Student: The target is a LysM peptidoglycan-binding domain-containing protein from Pseudonocardia.

Target sequence: MMSAGAVVGLGSVAEAAGGATARSAVPAATAEVTVRTGDTMWDVARRSAPGVDVSAVVERIVADNGLSTVSLRPGQILRVPAG

Starting nanobody, numbered sequentially: QVQLVETGGGLVQPGGSLRLSCTASGFTFTGKLMTWYRQAPGKQRELVAVILTRLGLTNYTDSVRGRFTISRDNTKNMVYLQMNSLKPEDTAVYYCNVLYSDSWGQGTQVTVSS

Predicted structure:
């Protein structure tokens, strides 16, 4: 019935001013992280940029790492927004 | 506000197929992680499949990988779930959503039974 884990996302992220800024809250800075067993792309995205629209962070990770999938393997190194 | 309308459910025999459809509105569809969830009676809602709508990149829970295919049509703001080789354990109400949204549609019932 009620989704306990779901957070009402802002269904569309209003374009904030700032930095071109698609989802202007996605940090420009990056860091490398190692994918842990059981991590999904959105787990990594939420952890790397908490409070930012998850879809926007995922798109950035895909672009920055040249990925052709949203599947991750344990041990995979990703460059992620670091905020 | 986010609105989701799921259709295409029904009663099918084991081994059968169904194609679910989801019409989405109230948000910018392209660029989102769209999902299918399912909920069996007495169980928690579980993620089944996800698609990143801009690029069409997908992932699936292990129990459906190879049997289900999520797809989308960005011009119609629609997401689909093609379900093949259905098993009784796939019986559930199926919901589509934007990942982490709390706005749910009514869902569509899928029943797999001999």
């Amino acid at each position: 019935m009620m989704s306990a884990g779901a957070v009402v996302g802002l269904g569309s992220v209003a374009e904030a001013a700032g930095g071109a800024t698609a989802r202007s809250a996605v940090p420009a800075a990056t860091a490398e992280v190692t994918v842990r067993t059981g991590d999904t792309m959105w787990d990594v995205a939420r952890r790397s940029a908490p409070g930012v629209d998850v879809s926007a962070v995922v798109e950035r990770i895909v672009a920055d790492n040249g990925l052709s999938t949203v599947s991750l393997r344990p041990g995979q190194i990703l460059r992620v927004p670091a905020g | 506000q986010v609105q989701l309308v799921e259709t295409g459910g029904g009663l099918v025999q084991p081994g059968g197929s169904l194609r679910l459809s989801c019409t989405a509105s109230g948000f910018t569809f392209t660029g989102k992680l769209m999902t299918w969830y399912r909920q069996a009676p007495g169980k928690q809602r579980e993620l089944v499949a996800v698609i990143l709508t801009r690029l069409g990149l997908t992932n699936y829970t292990d129990s459906v990988r190879g049997r289900f295919t999520i797809s989308r049509d960005n011009t119609k703001n629609m997401v689909y779930l093609q379900m093949n080789s259905l098993k009784p354990e796939d019986t559930a109400v199926y919901y589509c959503n934007v990942l982490y949204s709390d706005s749910w549609g009514q869902g569509t019932q899928v029943t797999v039974s001999s």

Tutor: Every structure and outcome here comes from a prediction, and no binding has been measured.

Student: In round one, would Gly31 to Arg hurt how this binder sticks to the target?

Tutor: Yes, it's predicted to hurt. In CDR1, Gly31 grazes the target's Arg23, Ser55 and Glu59, while arginine only brushes Asp53 and Ser55. The binder shifts, and its Leu33 trades target Val58 for Val54. The starting design remains the current lead.

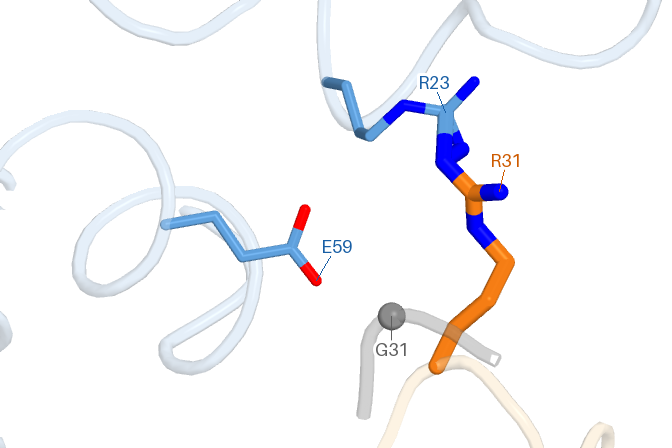
Gly31 to Arg near Arg23 and Glu59, with the old side chain gray, the new one orange and target residues blue. Only one of the repeated predictions is pictured each time, with dashes for its possible hydrogen bonds; the description keeps to bonds found in a majority of the models.

Student: What is the expected affinity change for Leu55 to Trp, in CDR2?

Tutor: An increase. Leucine hardly reaches the target's Val62, whereas tryptophan, with a shift in pose, lies against both Val62 and Glu59. The broad ring probably covers more of that helix. This becomes the current lead.

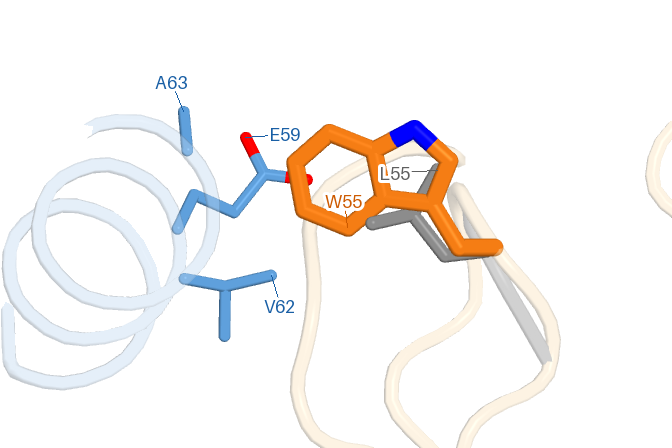
Leu55 to Trp beside target Glu59, Val62 and Ala63.

Student: Would you classify Tyr100 to Arg, in CDR3, as affinity-enhancing, affinity-reducing or neutral?

Tutor: Strongly affinity-reducing, by prediction. Tyrosine rests against the target's Trp42, Arg46 and Val54 and hydrogen-bonds to Arg46. With arginine, no reliable complex emerges. Losing the ring and putting a positive charge beside Arg46 could both contribute.

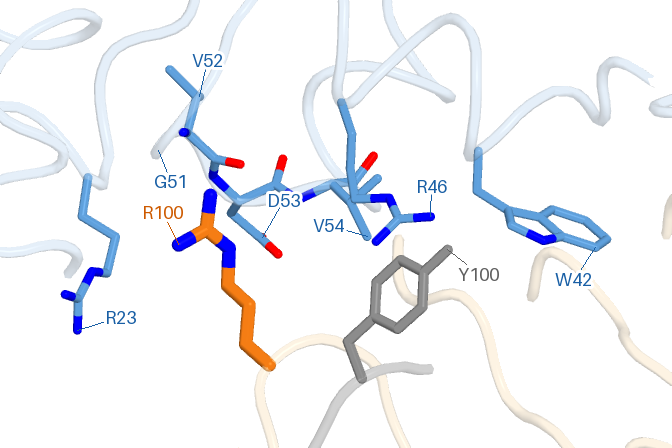
Tyr100 to Arg, overlaid on the earlier pose, near target Trp42, Arg46 and Val54.

Student: What does Leu33 to Gly, in CDR1, do to binding?

Tutor: It greatly impairs predicted binding. Leucine nestles against the target's Ser55 and Val58, and its backbone hydrogen-bonds to Ser55. Glycine keeps only a faint touch on Ser55, and the binder sits differently, suggesting that the side chain helps seat it.

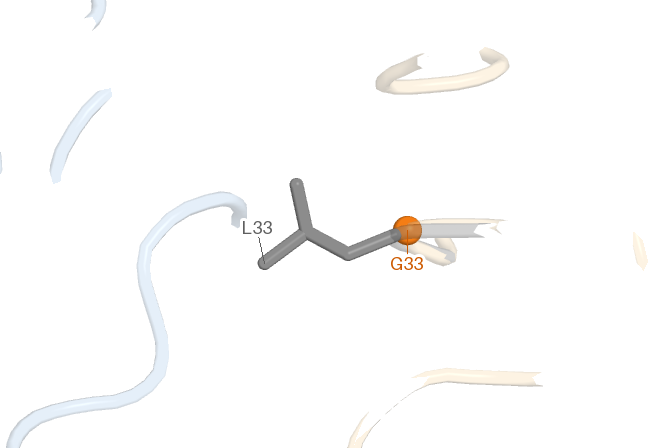
Leu33 to Gly, with the old binder overlaid on the new pose and no target residue close enough to draw.

Student: Would Tyr100 to Phe hurt?

Tutor: Yes, it's predicted to hurt badly, leaving no trustworthy placement. Phenylalanine keeps the ring that meets the target's Trp42, Arg46 and Val54 but lacks the hydroxyl. That group may matter through the hydrogen bond to Arg46.

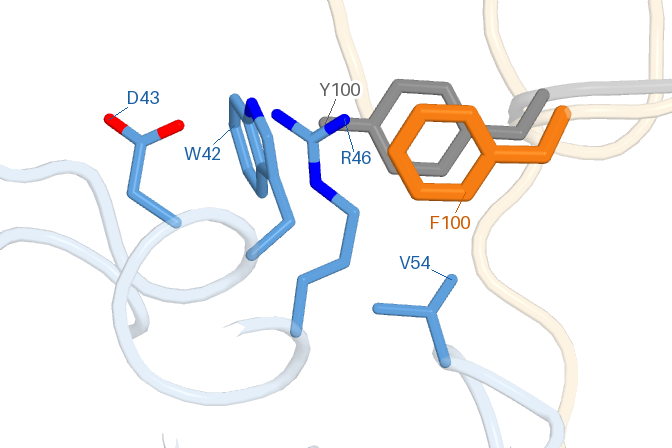
Tyr100 to Phe, overlaid on the earlier pose, by target Trp42, Asp43, Arg46 and Val54.

Student: What affinity change is expected from Val50 to Ala, in CDR2?

Tutor: A large decrease. Valine sits against the target's Trp42, and with alanine the docking becomes uncertain. Removing two methyl groups plausibly leaves a gap beside that ring.

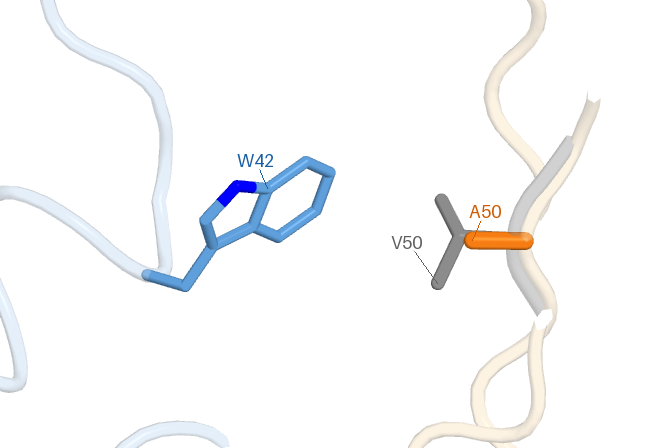
Val50 to Ala, overlaid on the earlier pose, next to target Trp42.

Student: How would you classify a round combining Gly26 to Tyr, Asn59 to Glu and Tyr100 to Arg?

Tutor: As sharply affinity-reducing in the model, with no settled pose. Gly26, in CDR1, has no steady target contact, and Asn59, in CDR2, hydrogen-bonds to target Ser71. Arginine at 100 is damaging alone, so we learn little about the other two changes.

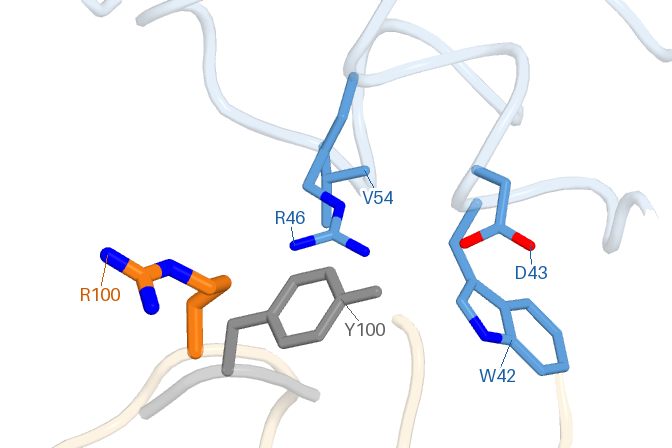
Tyr100 to Arg, overlaid on the earlier pose, near target Trp42, Asp43, Arg46 and Val54.

Student: Explain what Leu57 to Phe, in CDR2, does.

Tutor: It severely impairs modelled binding. Leucine fits between the target's helical Val62 and loop residues Ser68, Thr69 and Val70. Phenylalanine yields no dependable complex, perhaps because its rigid ring is too bulky there.

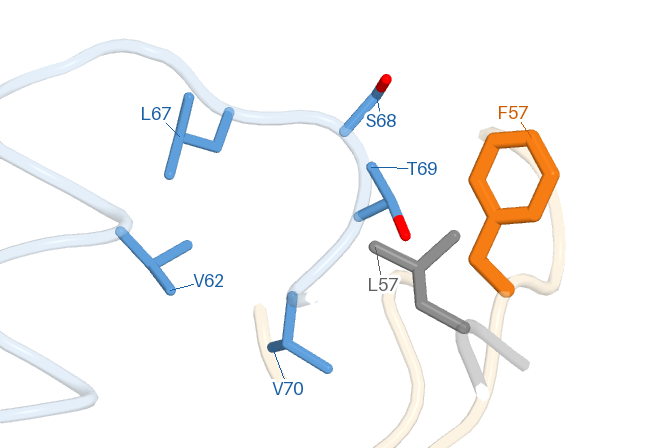
Leu57 to Phe beside target Val62 and the Leu67 to Val70 loop.

Student: Would Phe27 to Tyr, Thr28 to Val and Leu57 to Ile together hurt?

Tutor: Yes, heavily, says the prediction, which cannot place the binder with confidence. The two CDR1 positions have no steady target contact. Isoleucine branches nearer the backbone than leucine and may fit poorly against the target's Val62 and loop, but this round doesn't isolate it.

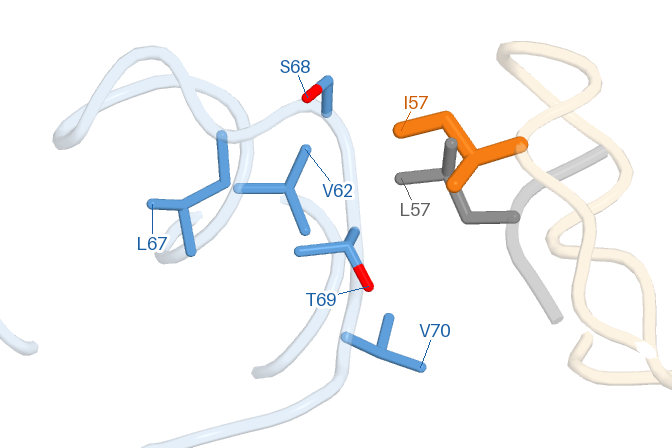
Leu57 to Ile beside target Val62 and the Leu67 to Val70 loop.

Student: What is the expected affinity change for Asn59 to Asp?

Tutor: An increase. Aspartate keeps the hydrogen bond to the target's Ser71 and also packs against that residue. It is about the same size as asparagine, and its charged carboxylate may accept the bond more strongly. It joins Trp55 in the current lead.

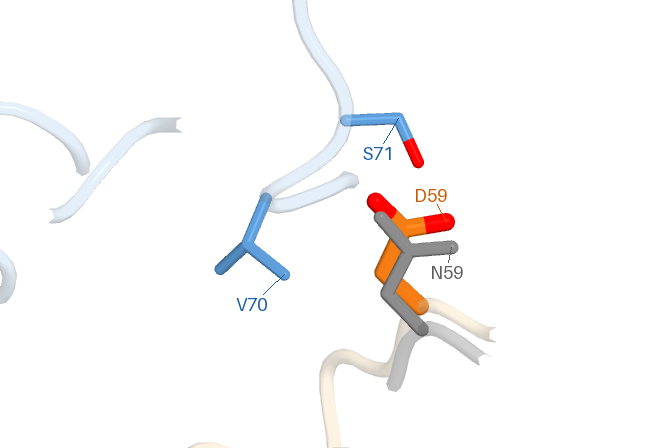
Asn59 to Asp by target Val70 and Ser71.

Student: How do you classify Phe29 to Ile, Gly31 to Arg and Leu57 to Met together?

Tutor: Affinity-enhancing, as computed, and all three enter the current lead. Position 29, in CDR1, has no steady target contact either way. Where glycine only skims the surface, Arg31 forms a salt bridge with target Glu59. Flexible Met57 keeps leucine's contacts with Val62, Ser68 and Thr69, and adds Val70, which leucine misses in the preceding lead. The pose shifts, bringing binder Leu52 against target Val58.

No single change can take the credit. Arg31 alone fares worse in round one, without that salt bridge, so its value seems to depend on its surroundings.

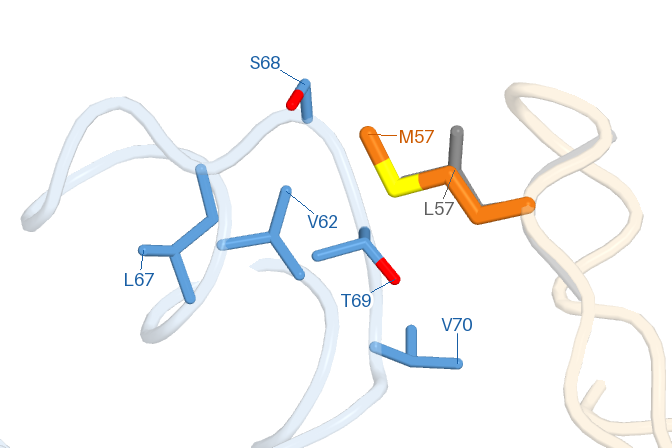
Leu57 to Met, with the old binder overlaid on the new pose, near target Val62 and Leu67 to Val70.

Student: What do Lys32 to Trp, Thr58 to Leu and Asp102 to His do together?

Tutor: They greatly impair predicted binding, and no convincing pose remains. Lys32 in CDR1 just brushes target Ser55, Thr58 in CDR2 grazes Thr69, Val70 and Ser71, and Asp102 in CDR3 has no steady contact. Such light contacts don't explain the loss.

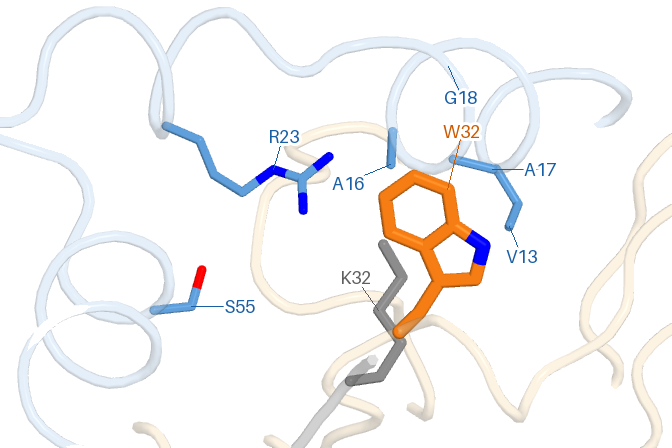
Lys32 to Trp near target residues including Ala16, Arg23 and Ser55.

Student: Would Leu33 to Glu hurt?

Tutor: Yes, it's predicted to hurt a great deal, leaving the binder's position unresolved. Glutamate would put a charge where leucine meets the target's Ser55 and Val58, close to acidic Glu59. Taken with the glycine result, this suggests a need for hydrophobic bulk.

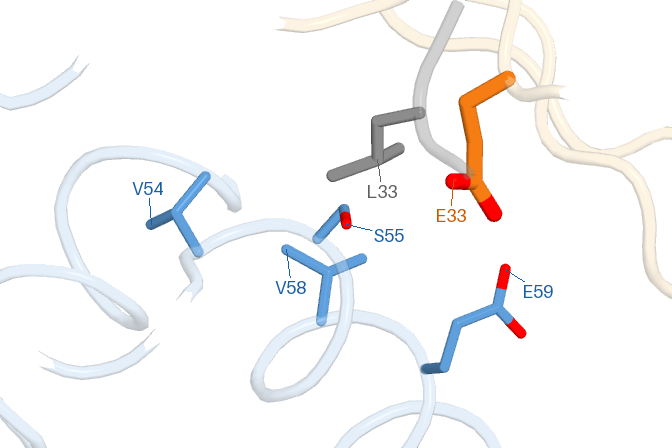
Leu33 to Glu by target Val54, Ser55, Val58 and Glu59.

Student: What affinity change is expected from Arg54 to Lys, Leu99 to Asn and Tyr100 to Gly together?

Tutor: A large decrease. In CDR2, Lys54 still touches target Glu59 but loses arginine's salt bridge. In CDR3, Asn99 leaves Trp42 for Val54 and a hydrogen bond to Asp53, while Gly100 replaces the ring's packing with a backbone hydrogen bond to Arg46. The binder shifts, and its Leu33 loses Ser55 and gains Trp42. The new polar contacts apparently fail to compensate, though the blame can't be divided.

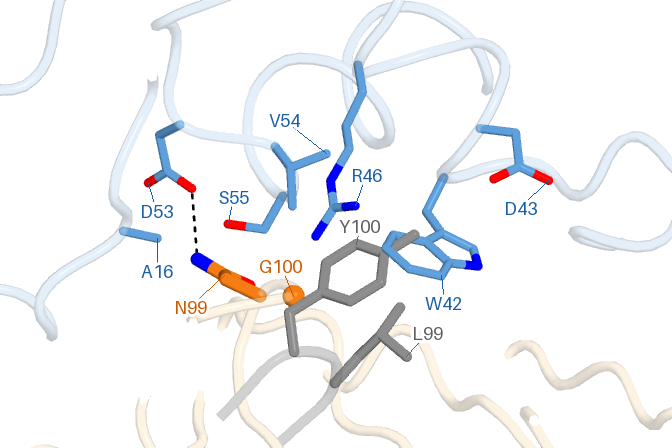
Tyr100 to Gly and Leu99 to Asn near target Trp42, Arg46, Asp53 and Val54.

Student: How would you classify Leu99 to Phe?

Tutor: Strongly affinity-reducing, according to the model. Phenylalanine keeps leucine's contact with target Trp42 and adds Val54, but the pose moves. The binder's Tyr100 loses Trp42, and its Leu33 swaps Val58 for Trp42. The larger ring seems to displace well-placed neighbors.

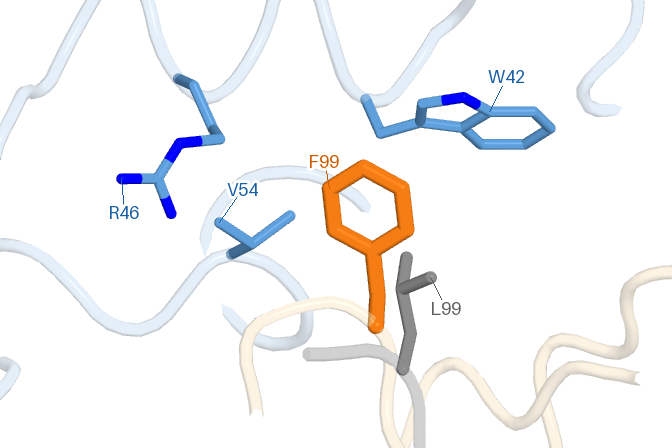
Leu99 to Phe by target Trp42, Arg46 and Val54.

Student: What does Ser101 to Asn, in CDR3, do?

Tutor: It leaves predicted binding about unchanged. Serine has no steady target contact, and asparagine, despite a shifted pose, only skims the target's Ala16 and Ala17. The current lead keeps serine.

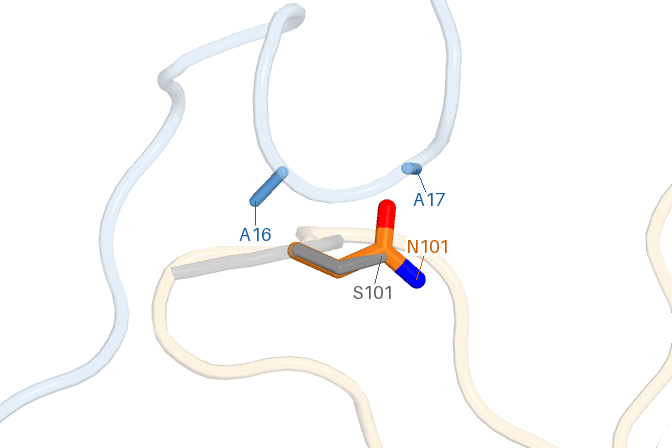
Ser101 to Asn, with the old binder overlaid on the new pose, near target Ala16 and Ala17.

Student: Which design comes out best?

Tutor: The one from round eleven, carrying Ile29, Arg31, Trp55, Met57 and Asp59. It has a confidently modelled interface and is predicted to bind far better than the start.

Its sequence: QVQLVETGGGLVQPGGSLRLSCTASGFTITRKLMTWYRQAPGKQRELVAVILTRWGMTDYTDSVRGRFTISRDNTKNMVYLQMNSLKPEDTAVYYCNVLYSDSWGQGTQVTVSS

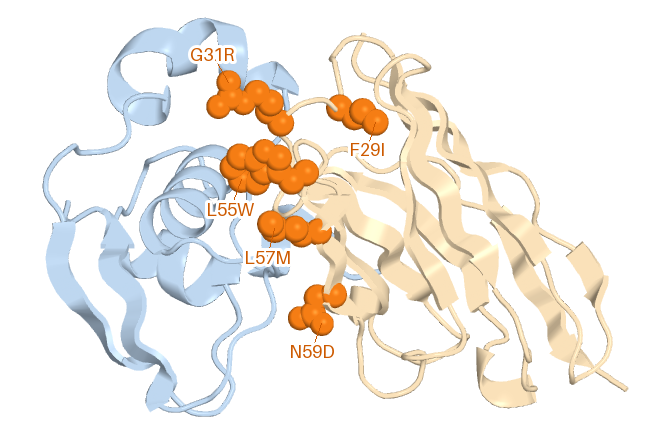
The whole final complex, with the target pale blue, the binder pale orange and changed side chains as orange spheres.

Student: So what does this target want from a binder?

Tutor: The predictions favor snug aliphatic packing on the target's Trp42, supplied by binder Val50, Leu99 and framework Leu47, plus tyrosine at 100 reaching Trp42, Arg46 and Val54. Along the helix bearing Ser55 to Val62, they favor leucine at 33 and a broad tryptophan at 55, with Leu52 adding packing. Arg54 and, in the right setting, Arg31 pair with target Glu59. At the target's loop, methionine or leucine suits binder position 57, and aspartate at 59 suits Ser71.

They disfavor shrinking binder positions 33 or 50, an acid at 33, phenylalanine at 57 or 99, and replacing Tyr100, even with phenylalanine.